A binder approaching this site on the Lentinula RlpA-like double-psi beta-barrel protein faced a chemical trade-off. The surface mixed small nonpolar side chains with acidic groups and loop backbone, so covering it meant displacing water from polar atoms that would then need new partners. All structures and binding effects described here came from computed models of the complex, and none was measured.

The target sequence: MFMFRTSSFNLVLLATLFCVLEHVASSPNSTSTFEDSAAPAVTTACTGVSPDPPDFLEGEQIGWNAGFYAPGLGACGIVNTDTDFIVAMTHIVFDAYPGYDGVDCNPICNRPIVVTSRIVQGKSVEVTVTDDCVACGNNEIQLSPAAFEQLADESEGLIDVSWSWAN

The starting nanobody: QVQLQESGGGLVQAGGSLRLSCAASGTTFNFAAAGWYRQAPGKEREFVATINDRGNTYYADSVKGRFTISRDNAKNTVYLQMNSLKPEDTAVYYCAVARNKGGSFDYWGQGTQVTVSS

This is the structural model for those sequences.
């Protein structure tokens, strides 16, 4: 057994030294600078889209919310701007997407979806999934500003939407 | 520049509890989301929990009901309360924050070891 506590250590000093050694394995916690230890797995831009239509989340996804954000370098390795038509998908869907291994390009990358407003009849926009949204909840997406403005004024902030794969 | 410091890791017996802390610092700081991830030896990093600036939380199924993420905005600190710990919870635990309400986590801590003995 690895635990010092199971031995005849009535000497607090020796047990303290062993516990300190266990805490020493964690002692680099006091670094004053950040290291990029868990950067996105993809280092180059993902190109193309998987040829097979997704059978994951088929049909219209009702009861979702959409906001907007300022894009940059996304989880698909693509640099996007406010004027691109793109979406950051909630990490709950992105990280669980079938065939994603956490290392290679996520098969969700570059897939188009159609997002439909549930607050203004007849408003829809087609966007490409290029990013992961870690701040999103279960049923949430974040659109580029240009895409969001097709659905609502930015003063609305977060709107009720549905979406479906554009295939 | 945001700096993240984890603490509260260590060795604990199965069934025990630990509370991890992640203190965020910088000249100005407001995060849209914070989260905890873990990585066991020889495994890929795994999602544990997130909390956003609206107070919404999400948990991996493997920890739901046992772990609780929370935040203290006055201290710029995010917590992970871990109860009913199991040997399979043994991992290095990393905190992360995102400043942007969309996109990926911007900043990561160095990690703190959690070891659950049987």
């Amino acid at each position: 057994m690895f635990m010092f506590r199971t031995s005849s250590f009535n000497l607090v000093l020796l047990a303290t030294l062993f516990c300190v050694l266990e805490h020493v394995a964690s002692s680099p916690n006091s670094t004053s600078t950040f290291e990029d230890s868990a950067a996105p797995a993809v280092t180059t831009a993902c190109t193309g889209v998987s040829p097979d239509p997704p059978d994951f989340l088929e049909g219209e996804q009702i009861g979702w919310n959409a906001g907007f954000y300022a894009p940059g370098l996304g989880a698909c390795g693509i640099v996007n701007t406010d004027t691109d038509f793109i979406v950051a998908m909630t990490h709950i869907v992105f990280d669980a997407y079938p065939g994603y291994d956490g290392v290679d390009c996520n098969p969700i990358c570059n897939r188009p979806i159609v997002v439909t407003s549930r607050i203004v009849q007849g408003k829809s926009v087609e966007v490409t999934v290029t990013d992961d949204c870690v701040a999103c909840g279960n049923n949430e997406i974040q659109l580029s500003p240009a895409a969001f403005e097709q659905l609502a004024d930015e003063s609305e902030g977060l709107i009720d939407v549905s979406w479906s794969w554009a295939n | 520049q945001v700096q993240l410091q984890e603490s509260g890791g260590g060795l604990v017996q199965a069934g025990g509890s630990l509370r991890l802390s992640c203190a965020a610092s910088g000249t100005t700081f407001n995060f849209a989301a914070a989260g905890w991830y873990r990585q066991a030896p020889g495994k890929e990093r795994e999602f544990v929990a997130t909390i956003n600036d609206r107070g919404n939380t999400y948990y991996a199924d493997s920890v739901k009901g046992r772990f609780t993420i929370s935040r203290d905005n006055a201290k710029n600190t995010v917590y992970l309360q871990m109860n009913s710990l199991k040997p399979e919870d043994t991992a290095v635990y990393y905190c992360a924050v995102a400043r942007n309400k969309g996109g990926s986590f911007d900043y990561w801590g160095q990690g703190t070891q959690v070891t659950v003995s049987s």

Numbering runs sequentially along each chain rather than by an antibody scheme, and residues belong to the binder unless assigned to the target. Initially, the CDR3 loop made backbone hydrogen bonds with target Asp132 and Val134, while CDR2 reached target His91, Ile92 and Ala135. Each variant was built on and compared with the parent sequence, meaning the best design so far.

The first variant paired A98M with S104M in CDR3. Ala98 grazed target Val134, and Ser104 shared a backbone hydrogen bond with target Asp132. Binding was predicted to be far looser than for the parent sequence. No reliable binding mode emerged; two long side chains may have crowded the loop.

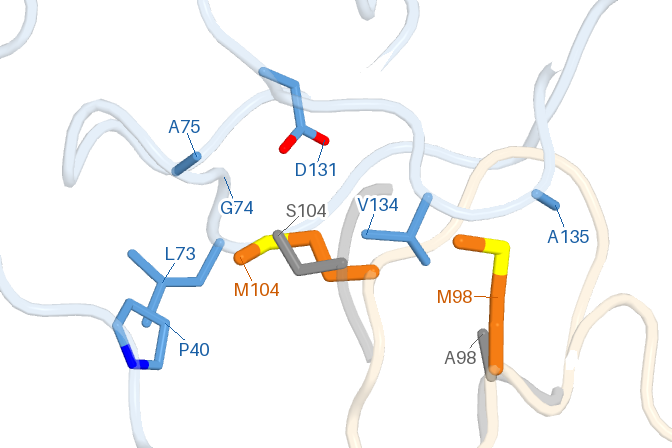
A98M and S104M are overlaid on the parent pose, with old side chains gray, new ones orange and target residues, including Leu73 and Val134, blue. In every panel, a dashed line is a polar contact in that particular model; a bond that most other predictions lack is treated as absent in the text.

Next came G102V with Y107K. Gly102 lightly touched target Tyr69, Cys133 and Gln142, while Tyr107 had no stable partner. With these swaps in place, the binder was expected to bind better, and both were kept. Val102 packed against all three target residues, suggesting that its branched side chain filled vacant space. Lys107 made no lasting contact but may also have contributed. As the binder shifted, Glu44 met target Asp101 and Ser104 lost its backbone bond.

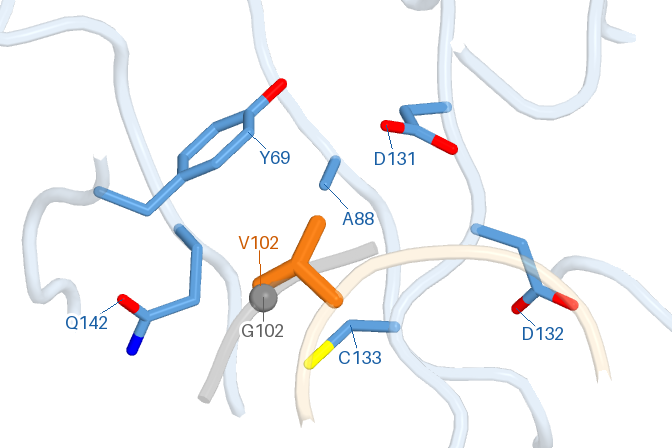
G102V is shown with target Tyr69, Cys133 and Gln142.

K101R changed a lysine that packed against target Cys133, Ala135 and Cys136, bonded through its backbone to target Val134 and Ala135, and formed a salt bridge with target Glu140. Predicted binding improved, and the swap was carried forward. Arg101 retained the backbone bonds and the packing on target Ala135 but lost the salt bridge, so the contacts did not explain the gain.

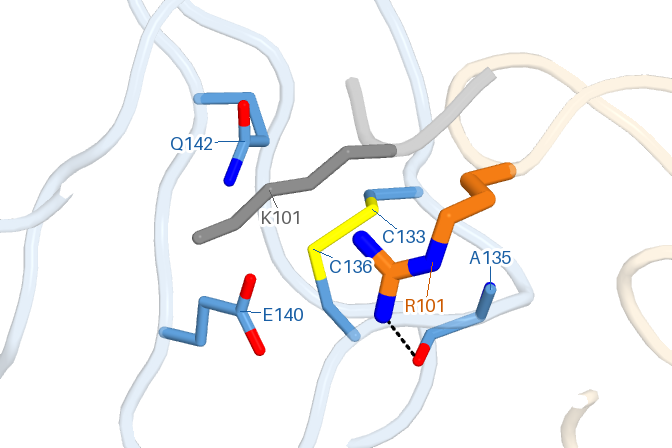
K101R is shown with target Cys133, Ala135 and Glu140.

F105M and D106W replaced a ring resting on target Val134 and an aspartate without a steady contact. Modelled binding was far looser than the parent's, with no dependable placement. Loss of the ring, the bulk of tryptophan or both could have been responsible.

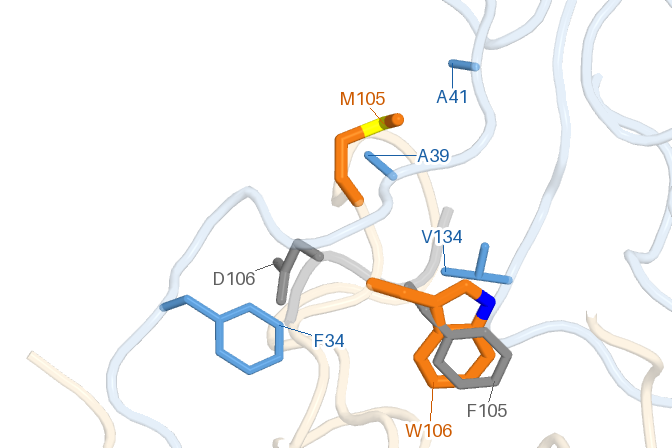
F105M and D106W appear with target Phe34, Ala39 and Val134.

In CDR1, A32F enlarged a residue that only brushed target Ala135. With phenylalanine in place, the binder was predicted to bind worse. The ring added no packing, and the binder moved: Arg54 gained a salt bridge to target Glu140, but Arg101 lost its backbone bonds and Phe47 left target Ile92. The bulk apparently disturbed contacts elsewhere.

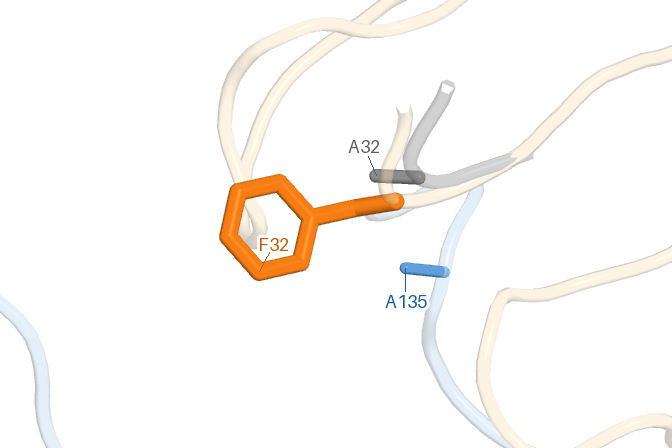
A32F is shown with target Ala135.

V102W and F105V traded sizes between the valine against target Tyr69, Cys133 and Gln142 and the phenylalanine on target Val134. Computed binding deteriorated sharply, and no convincing complex formed. Tryptophan may have overfilled one site while valine underfilled the other.

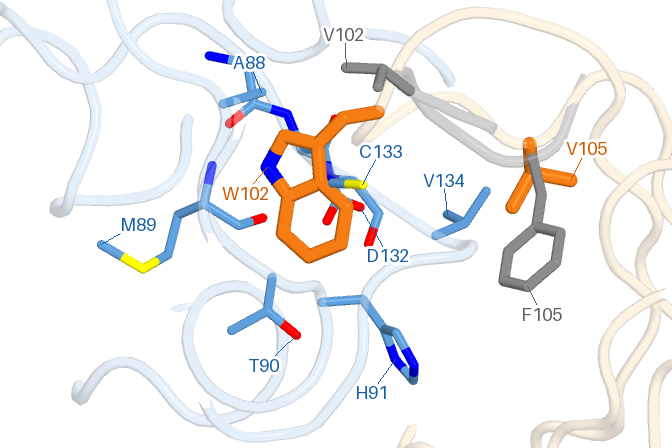
V102W and F105V are overlaid on the parent pose with target Ala88, Cys133 and Val134.

In CDR2, N56L accompanied Y58T. Asn56 had no regular partner, and Tyr58 lay against target Gly137 and Asn138. The variant was predicted to bind more tightly and became the parent sequence. Thr58 packed against target His91 and Gly137 and hydrogen-bonded to the histidine, while Leu56 skimmed target Ala135 through Gly137. A hydroxyl on a short side chain plausibly suited the imidazole ring, although neither swap was tested alone.

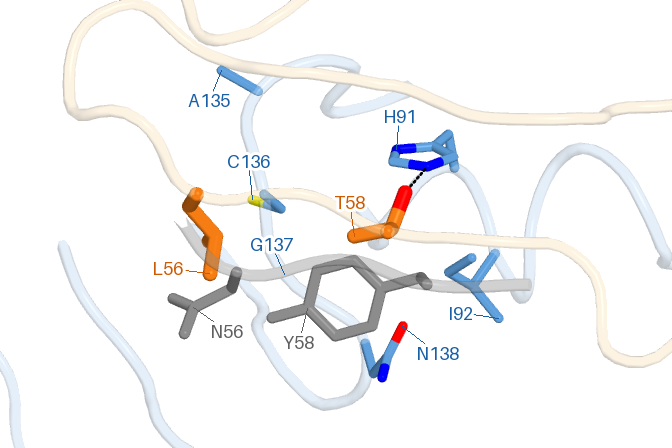
N56L and Y58T appear with target His91, Gly137 and Asn138.

N52M was combined with V102N. Asn52 packed against target Ala135 and bonded to its backbone, while Val102 contacted target Tyr69, Cys133 and Gln142. With this pair, the binder was expected to bind far worse. Its placement was uncertain, perhaps because methionine could not donate the hydrogen bond and asparagine was costly to bury in valine's place.

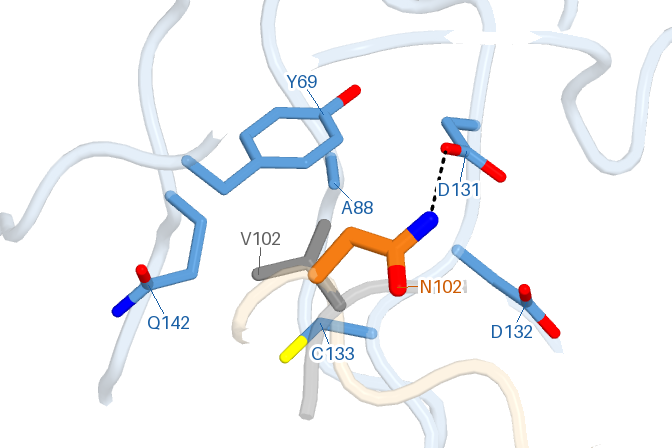
V102N is shown with target Tyr69, Cys133 and Gln142.

A32E and N100F altered residues with glancing contacts to target Ala135 and Val134, respectively. For this variant, predicted binding deteriorated. The binder shifted, yet both contacts stayed marginal and offered no clear explanation.

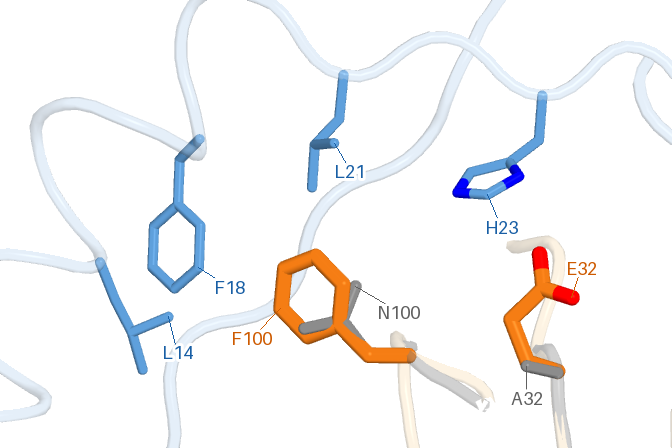
A32E and N100F appear with target Leu14, Phe18, Leu21 and His23, with the parent overlaid on the new pose.

G103R put a side chain on the glycine whose backbone hydrogen-bonded to those of target Asp132 and Val134. Modelled binding was far looser than for the parent sequence, and no trustworthy arrangement was found. Glycine allows close approach and unusual backbone angles, and this pairing probably needed one or both.

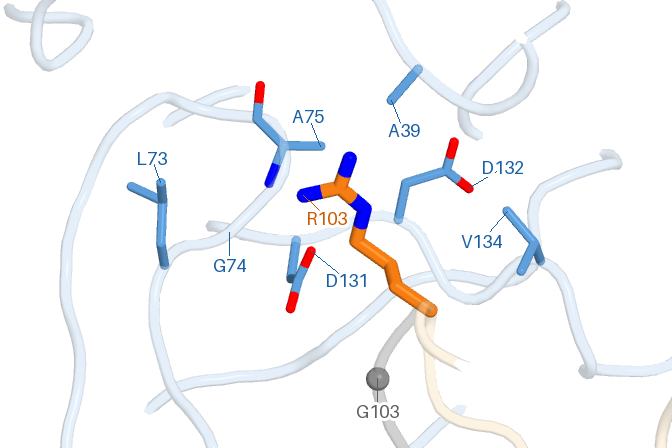
G103R is shown with target Leu73, Asp132 and Val134.

N52M was then joined by G103H, changing the residues bonded to the target backbone at Ala135 and at Asp132 and Val134. With both in place, the binder was predicted to bind far worse and had no well-defined position. Losing glycine might have sufficed, so the methionine's effect remained unknown.

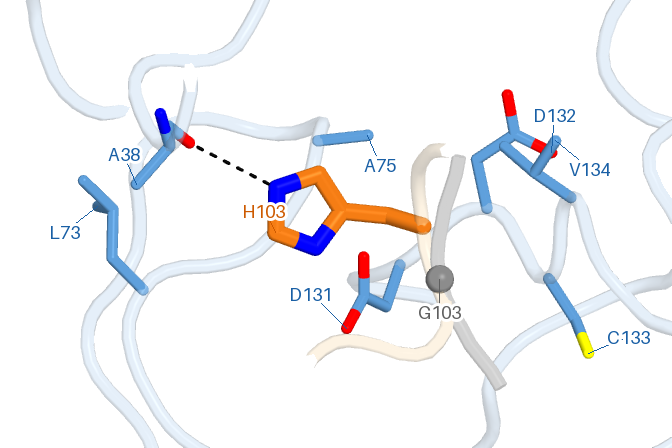
G103H is shown with target Asp132, Cys133 and Val134.

G103N and S104N replaced that same bonded glycine and a serine lightly touching target Ala75, Asp132 and Val134. Computed binding deteriorated greatly. The binder adopted a different orientation, in which Asn103 kept only the bond to target Asp132, while Asn104 bonded to the backbone of target Ala38 and packed against target Pro40. These new contacts apparently could not compensate for the disrupted pairing.

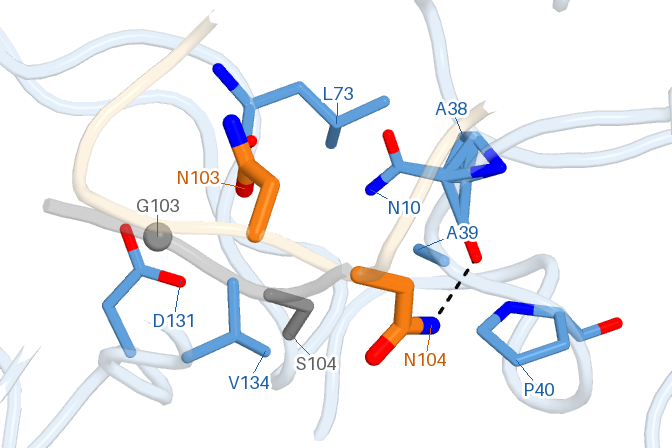
G103N and S104N appear with target Ala38, Pro40 and Val134.

A32M and S104H enlarged the alanine bordering target Ala135 and the serine bordering target Ala75, Asp132 and Val134. Predicted binding was much looser than the parent's. Met32 gained nothing, and His104 bonded to the backbone of target Leu73. Meanwhile Gly103 lost its bond to target Val134 and Thr58 its packing on target His91, suggesting that added bulk had displaced the binder.

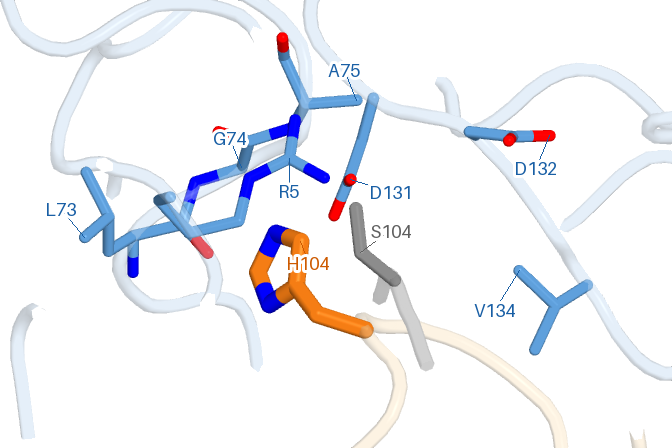
S104H is shown with target Leu73, Asp132 and Val134.

V102G and K107Y restored two starting residues. Val102 lay against target Tyr69, Cys133 and Gln142, whereas Lys107 had no consistent contact. With these reversions, the binder was expected to bind far worse. Glycine only grazed valine's site, and despite new polar contacts elsewhere, Tyr37 left target Asp95 and Glu44 left target Asp101. Lost packing was a likely cause, though lost positive charge could also have mattered against this acidic target.

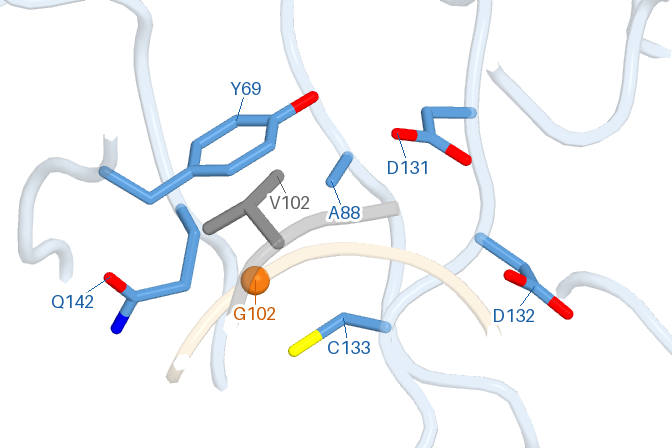
V102G is shown with target Tyr69, Cys133 and Gln142.

F105L and K107L put leucines in place of the ring on target Val134 and the unpartnered lysine. Modelled binding deteriorated steeply. Leu105 still packed there and Leu107 brushed target Asp36 and Ser37, but Gly103 lost its bond to target Val134. Either the altered shape or the missing charge may have unsettled the loop.

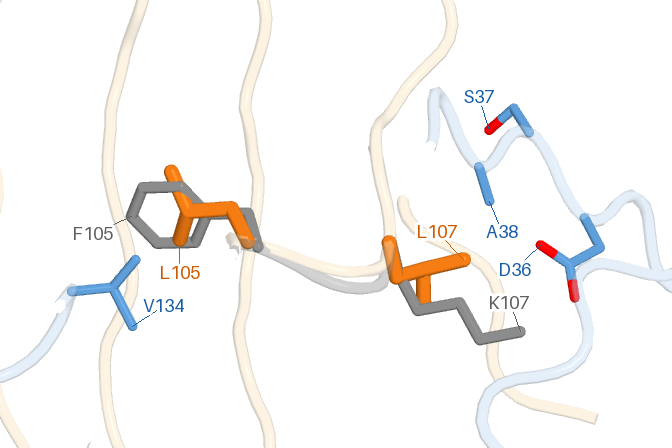
F105L and K107L appear with target Asp36, Ser37 and Val134, with the parent overlaid on the new pose.

A96F enlarged a residue with no steady target contact, while V102A shortened the side chain against target Tyr69, Cys133 and Gln142. The variant was predicted to be a far looser binder, with no credible docking geometry. Phenylalanine may have distorted the base of CDR3, and alanine may have left a gap.

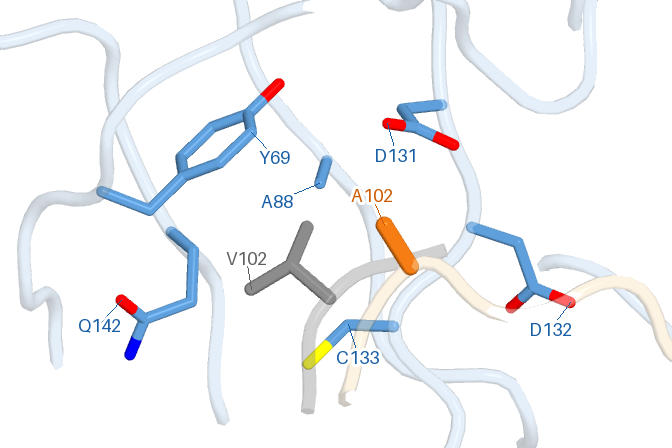
V102A is overlaid on the parent pose with target Tyr69, Cys133 and Gln142.

T58Y and K107Y replaced the threonine engaging target His91 and Gly137 and the lysine lacking a partner. With both tyrosines back, the binder was expected to bind far worse. Tyr58 rested on target Asn138 without the histidine bond, and Tyr107 just reached target Asp36. The missing hydrogen bond was a plausible cause, but its effect could not be separated from the loss of lysine.

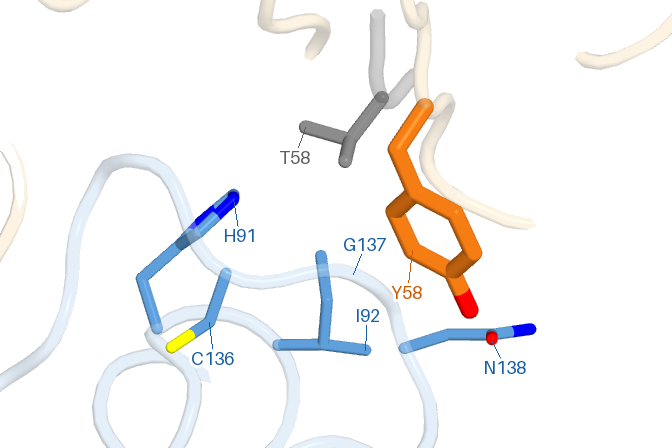
T58Y is shown with target His91, Gly137 and Asn138.

The best design carried N56L, Y58T, K101R, G102V and Y107K. Its interface was modelled with confidence, and it was predicted to bind far better than the starting nanobody.

Its sequence: QVQLQESGGGLVQAGGSLRLSCAASGTTFNFAAAGWYRQAPGKEREFVATINDRGLTTYADSVKGRFTISRDNAKNTVYLQMNSLKPEDTAVYYCAVARNRVGSFDKWGQGTQVTVSS

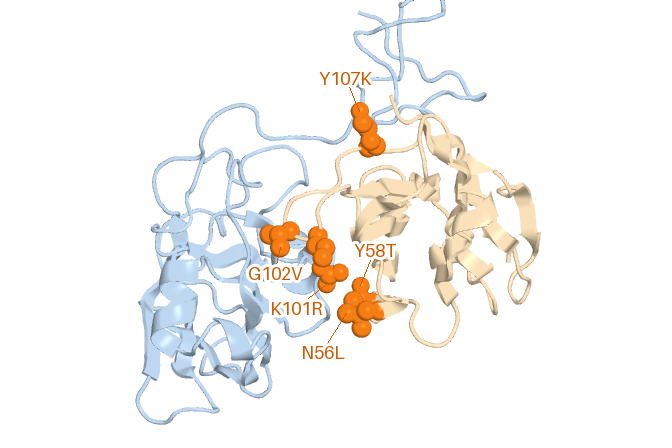
The final complex shows the target in pale blue and the binder in pale orange, with side chains changed from the start as orange spheres.

The predictions favored a CDR3 fitted closely to the target from Asp132 to Ala135. That meant glycine at 103 for backbone pairing, a compact nonpolar valine at 102 against target Tyr69, Cys133 and Gln142, phenylalanine at 105 on target Val134, and arginine over lysine at 101. In CDR2 they favored short hydrogen-bonding side chains, Asn52 for the backbone of target Ala135 and Thr58 for target His91. Ala33 covered target Val134 and Ala135, while the framework aromatics Tyr37 and Phe47 met the target helix bearing His91 and Asp95.

The preferences at 52, 58, 102 and 105 rested on paired swaps and were therefore less certain. So was the case for Lys107, although every variant that removed it fared far worse. The models argued against enlarging Ala32 or Ser104, resizing Val102 and, most directly, placing a side chain on Gly103.